# A nanobody interface on a DUF721 domain-containing protein

The target is a DUF721 domain-containing protein from a Latescibacteria bacterium, possibly a single domain of it. Its binding site is largely helical, with nonpolar side chains lying among charged ones. The binder is a 113-residue nanobody.

Target sequence: MLRPLGELIELWASSLGIERKLSEWRACSLWEEVVGEAIARNTAVMGIQGGVLVVRVRSAPWRNELFFMKPEILEKLNHRIGRKVVRDIRFVQ

Starting nanobody: DVQLQASGGGSVQAGGSLRLSCVASQNITIFDLLGWYRQVPGSQRERVALIVGDRITYAGSVEGRFTISRDNAKNSIYLQMNNLKPEDSAVYYCRALNDNGYWGQGTQVTVSS

Predicted complex (target, then binder):
Amino acid sequence: MLRPLGELIELWASSLGIERKLSEWRACSLWEEVVGEAIARNTAVMGIQGGVLVVRVRSAPWRNELFFMKPEILEKLNHRIGRKVVRDIRFVQ
Amino acid sequence: DVQLQASGGGSVQAGGSLRLSCVASQNITIFDLLGWYRQVPGSQRERVALIVGDRITYAGSVEGRFTISRDNAKNSIYLQMNNLKPEDSAVYYCRALNDNGYWGQGTQVTVSS
């Protein structure tokens, strides 16, 4: 079945751009599900850039705790996404 | 100000059991995170077992052998340690976190071959 050239370009562009954006959006939206309500109410997801999820943290003690949990959180996020999208998490205040 | 007092450490042979207790000076329901860390001299403190909200997490090296629990009426958290191994030897610290973070004093656990 032949497709119009514009449709093929749109499908190709959508596959590259939308898949990446959807994966990034899923990483941000899965935060509370992965970390739970207690951590979520002490954090705020700021976004993801270059595979690095940026998370604002309410206080220094929470930042220190989340640093220790980072490997487990990364594994759970990527597992729930179904592919390796998040390479690191940067905790900021 | 919150004070945490840990106890129950001691010496046991490999395969043995110990139960650590930590009593808080205030109602432990105010904390979002409660748990146990441990430290071997020269190393960073490492997570052992945490209650974070309604979720419990364990370090992979202790899962299946250690059980964390809490008793809100006694303002206490516990760590039941079964099938102890020499690599479990460390100073164990209880931890509580809300807007501020608190550590108990350590209690030494020594597991001999």

Residues are numbered sequentially along each chain, without an antibody numbering scheme. The site spans target V34 to N42 and R58 to K76. Every structure and every effect on binding described here is computed by a prediction model, not measured. Each candidate changes the running best, initially the starting nanobody, and is compared with it.

## CDR2 and CDR3 on the target helices

The first candidate is V52D+R55T. In the binder's CDR2, V52 rests against target I39, and R55 hydrogen-bonds to the backbone of target E33 and V34. Predicted affinity falls sharply, and the model finds no reliable pose. A carboxylate beside nonpolar I39 is a plausible cause, although the two changes are not separated here.

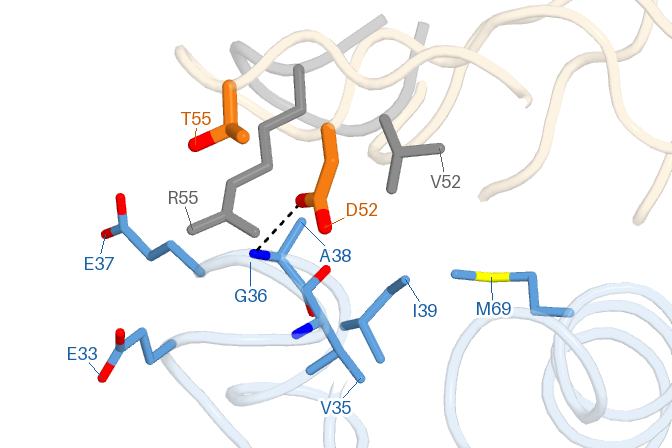
V52D+R55T near target V35, I39 and M69, with old side chains gray, new ones orange and target residues blue. Each close-up shows one of several predicted models, with close polar atoms joined by dashes; the text follows the consensus of the predictions, so the two can differ.

L97D+G101V alters CDR3, where L97 lies against target P61 and W62, and G101 grazes P61. The candidate ranks far lower and has no dependable placement. Aspartate probably suits these rings poorly, but the added valine may also interfere.

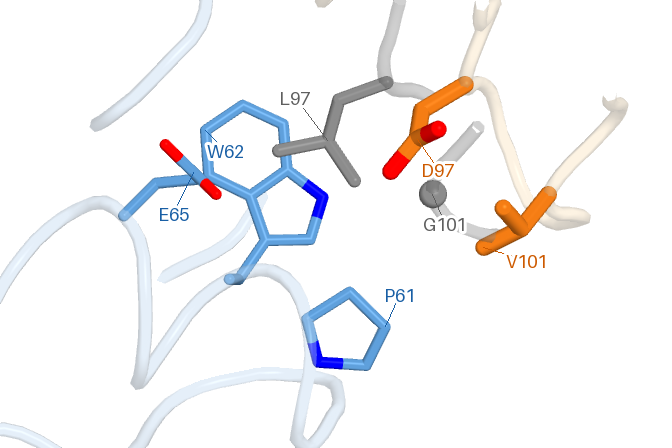
L97D+G101V beside target P61, W62 and E65.

L97Y+G101N replaces the same two residues facing target P61 and W62. By the model, it is much less likely to bind, and its pose is unresolved. Tyrosine may fit the leucine's space badly, or position 101 may need to stay small.

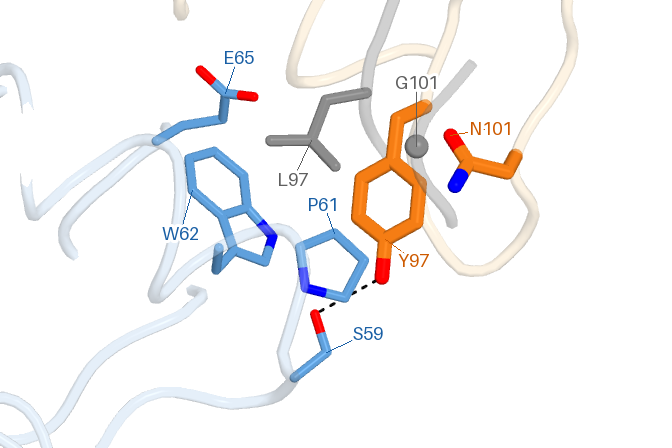
L97Y+G101N beside target S59, P61, W62 and E65.

## CDR1 and its neighbours

D32Y replaces a CDR1 aspartate that forms a salt bridge with target R41, hydrogen-bonds to N42 and touches W62. Predicted affinity rises, and this becomes the running best. Y32 itself makes no stable contact, but the nanobody shifts. Binder F31 now meets target E37 and R41, binder R47 hydrogen-bonds to the backbone of target N64, and binder R55 loses its bond to target E33. The benefit seems to come from this repositioning.

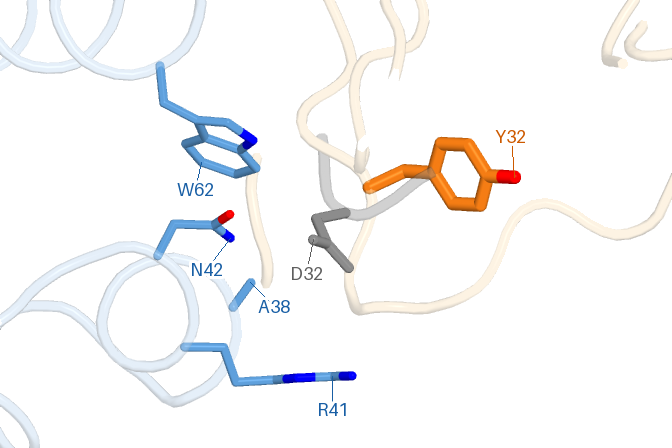
D32Y beside target A38, R41, N42 and W62.

V52D+R55T is next applied to the D32Y design. Here V52 contacts target I39, W62 and M69, while R55 bonds to the V34 backbone, pairs with E72 and sits near the like-charged K76. Predicted affinity is far lower, with no credible pose. The shifted valine has nonpolar surroundings, which would presumably resist a charge.

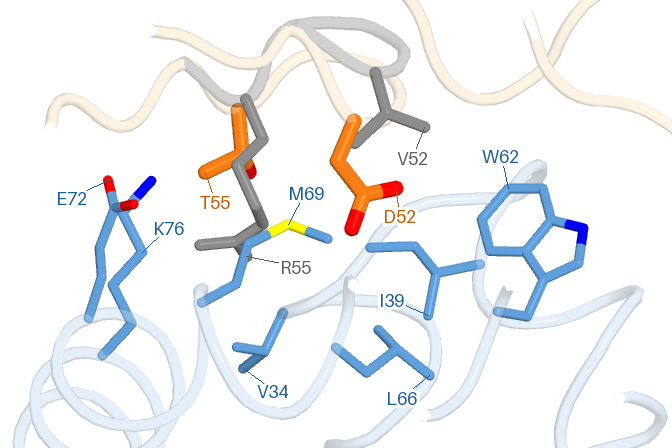
V52D+R55T laid onto the earlier design's pose, near target I39, W62, M69, E72 and K76.

L33Y+L97D exchanges two binder leucines: L33 touches target W62 and E65, and L97 touches P61 and W62. The candidate ranks far lower and cannot be placed with confidence. Both changes disturb the packing around W62, so either could be responsible.

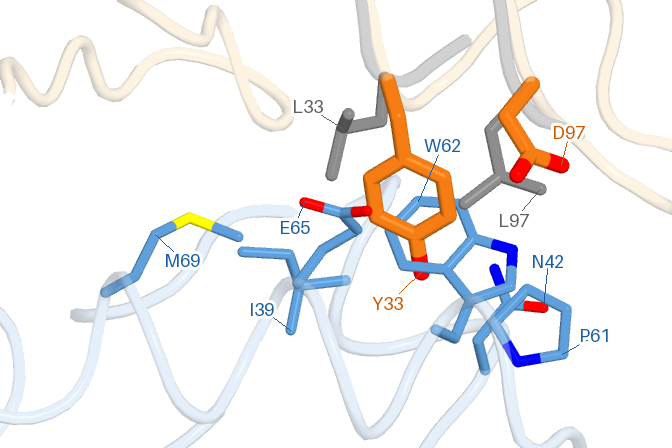
L33Y+L97D laid onto the earlier design's pose, around target P61, W62 and E65.

V52D alone replaces the valine lying against target I39, W62 and M69. Predicted affinity falls steeply, again without a settled pose. The aspartate is therefore enough to cause the loss, probably because burying it strips away water without supplying a partner charge.

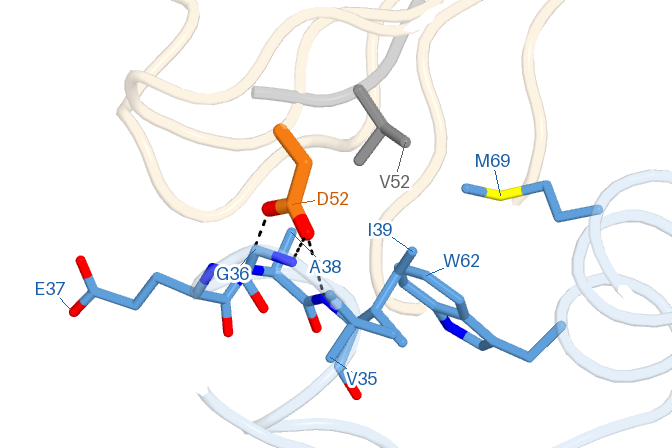
V52D among target I39, W62 and M69.

F31P removes a CDR1 ring that contacts target E37, A38 and R41. The candidate is less likely to bind, by the model. Proline only brushes A38 and R41, suggesting that the larger side chain supplies useful surface, though proline may also constrain the loop.

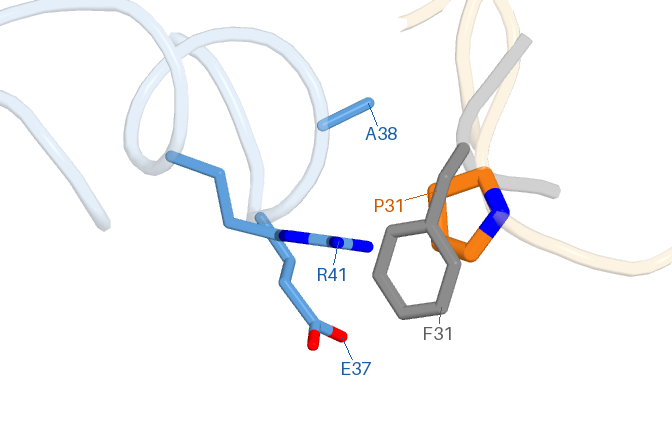
F31P beside target E37, A38 and R41.

## Around target W62 and M69

R95Y+N98F changes CDR3, where R95 forms a salt bridge with target E65 and N98 hydrogen-bonds through its backbone to W62. Predicted affinity is about the same, and the pair is not kept. Y95 only skims target P61 and E65, while F98 keeps the backbone bond and meets R58. Binder Y32 gains contact with target A38, R41 and N42, whereas binder F31 loses E37 and R41 and binder L33 loses W62. Gains and losses may cancel.

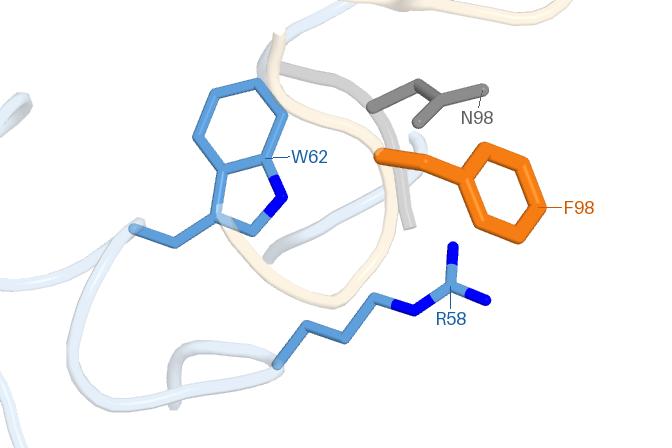
N98F beside target R58 and W62.

L97N substitutes a polar side chain of similar size for the leucine on target P61 and W62. Predicted affinity is much lower, and no convincing pose emerges. This single change suggests that the patch needs nonpolar contact, although the earlier tyrosine candidate hints that shape matters too.

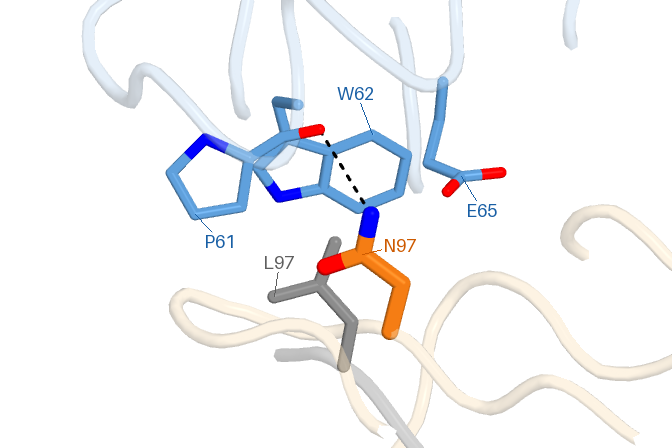
L97N beside target P61, W62 and E65.

V52I adds one carbon to the side chain facing target I39, W62 and M69. The candidate ranks lower. Isoleucine keeps those partners, but binder L50 loses target F68, and binder T57 loses M69 and its hydrogen bond to E72. The extra bulk may push the rest of CDR2 away.

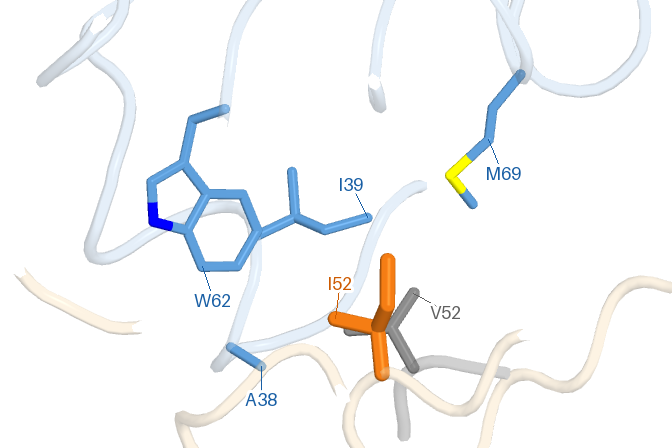
V52I among target A38, I39, W62 and M69.

V52Y+L97M alters both the valine against target I39, W62 and M69 and the leucine against P61 and W62. The model makes it far less likely to bind and gives no trustworthy pose. Crowding at position 52 would agree with the isoleucine result, but methionine's share is unknown.

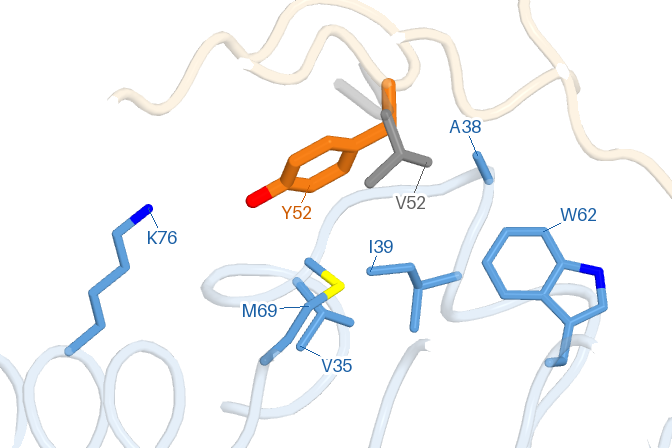
V52Y near target I39, W62, M69 and K76.

## The F68–E72 face and the adjoining loops

L50Y replaces a CDR2 leucine resting on target F68. Predicted affinity falls. Tyrosine reaches both F68 and M69, while binder T57 loses M69. The larger ring may displace its neighbour, though these contacts do not fully explain the decline.

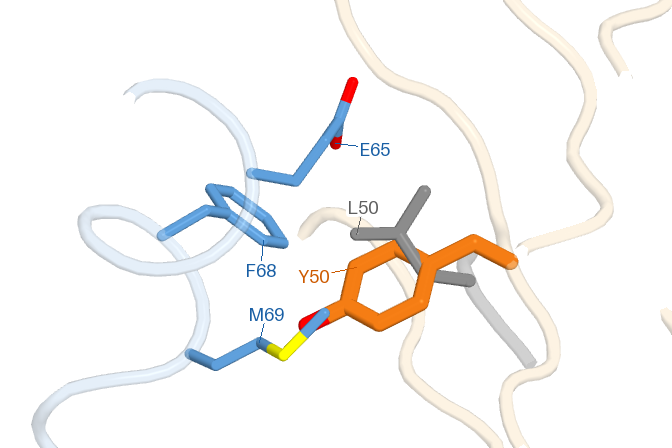
L50Y beside target E65, F68 and M69.

N98G removes the side chain of the CDR3 residue whose backbone bonds to target W62. The ranking is essentially unchanged, and the running best stays. Glycine preserves the bond, although binder T57 loses target M69. As with F98, the backbone appears to matter more than the side chain.

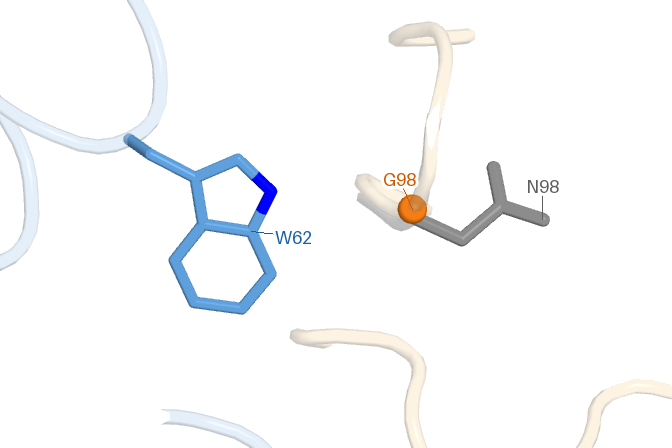
N98G beside target W62.

T57D+N98D introduces two carboxylates. Binder T57 touches target F68 and M69 and hydrogen-bonds to E72, while N98 supplies the backbone bond to W62. Predicted affinity falls sharply, leaving the pose undetermined. Repulsion between D57 and target E72 is plausible, but D98 cannot be cleared.

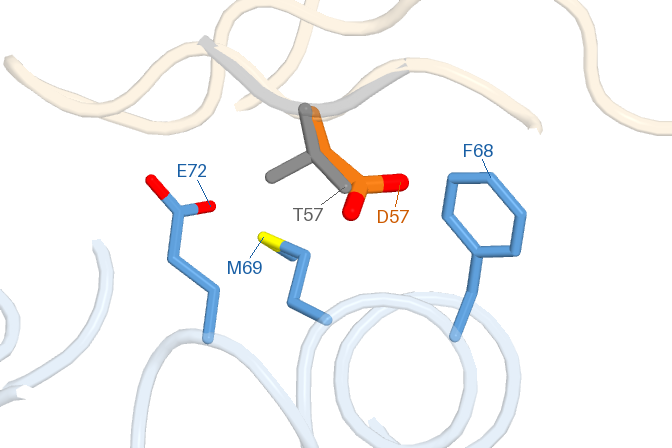
T57D laid onto the earlier design's pose, beside target F68, M69 and E72.

L50R+Y58K puts positive charges in place of binder L50, which rests on target F68, and binder Y58, which grazes it. The candidate ranks lower. R50 forms a salt bridge with target E65, K58 finds no lasting partner, and binder T57 loses F68, M69 and E72. The new ion pair apparently does not repay the lost packing.

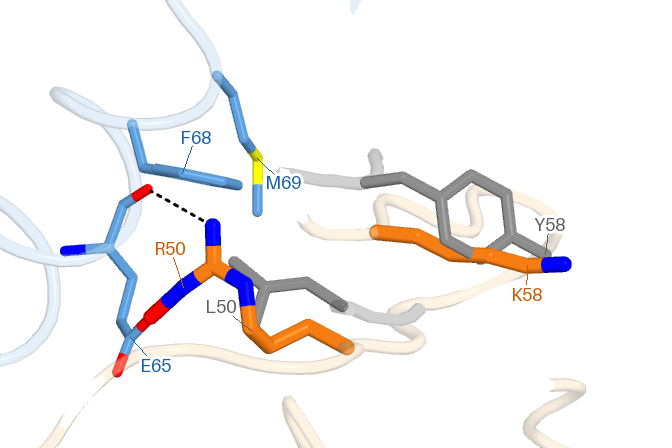
L50R+Y58K near target E65, F68 and M69.

L33V shortens the CDR1 leucine touching target W62 and E65. Predicted affinity is far lower, and the model cannot settle on a pose. Valine is also nonpolar, so leucine's reach and shape probably matter here.

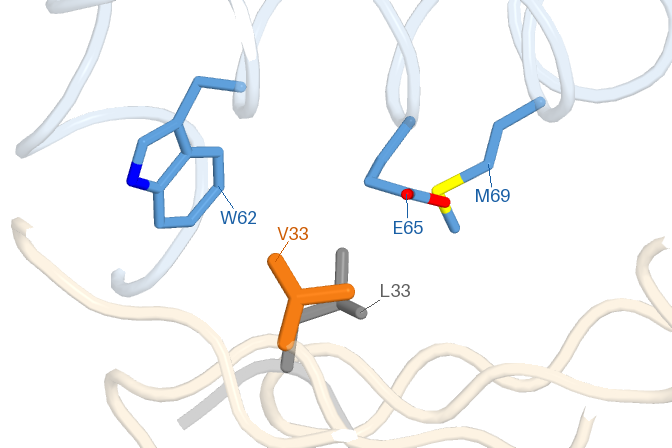
L33V near target W62, E65 and M69.

V52A+R55T shrinks the valine against target I39, W62 and M69 and replaces the arginine that bonds to the V34 backbone and lies between E72 and K76. Predicted affinity rises, making this the running best. A52 touches only I39, while T55 meets M69 and E72 and hydrogen-bonds to K76. Binder L50 gains target E65, and binder T57 loses its bond to E72. Smaller side chains may let CDR2 seat better while removing repulsion from K76, but neither change is tested alone.

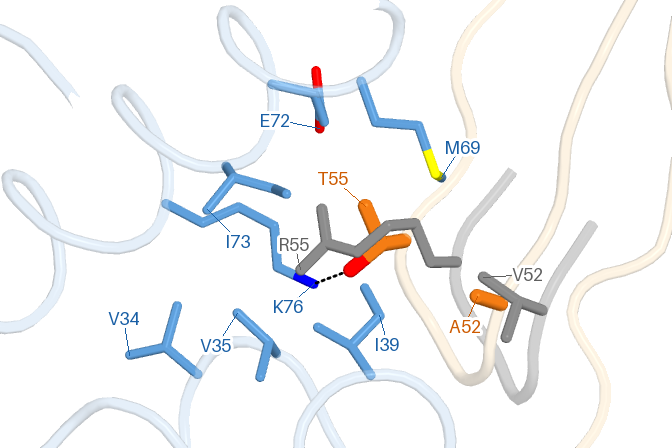
V52A+R55T near target I39, M69, E72 and K76.

## What the target asks of a binder

The best design overall carries D32Y+V52A+R55T. It ranks far higher than the start, with moderate confidence in its predicted interface.

Final sequence: DVQLQASGGGSVQAGGSLRLSCVASQNITIFYLLGWYRQVPGSQRERVALIAGDTITYAGSVEGRFTISRDNAKNSIYLQMNNLKPEDSAVYYCRALNDNGYWGQGTQVTVSS

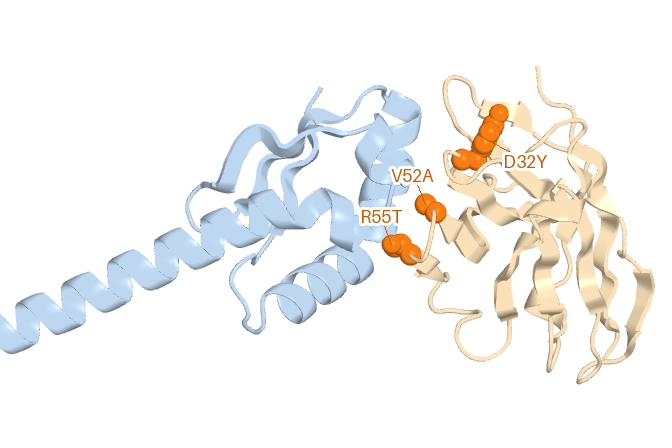
The whole final complex, with the target pale blue, the binder pale orange and side chains that differ from the start as orange spheres.

The predictions favor leucines at binder positions 33 and 97 around target W62, a leucine at 50 on F68, and phenylalanine at 31 against target E37 and R41. Tyrosine at 32 appears to help indirectly, through the pose. In CDR2, they favor a small nonpolar residue at 52 against target I39, together with a neutral hydrogen-bonding threonine at 55 near K76. Binder T57 remains against target F68 and M69.

Polar contacts complete the modelled interface. Target E65 engages binder Y37, R47 and R95, and target R58 pairs with binder D99, though none of these binder residues is changed alone. Position 98 bonds through its backbone and tolerates both glycine and, alongside R95Y, phenylalanine.

The predictions disfavor charge or extra bulk at 52, a polar residue at 97, valine at 33, proline at 31 and larger side chains at 50. Less certainly, they argue against an acid at 57, beside target E72.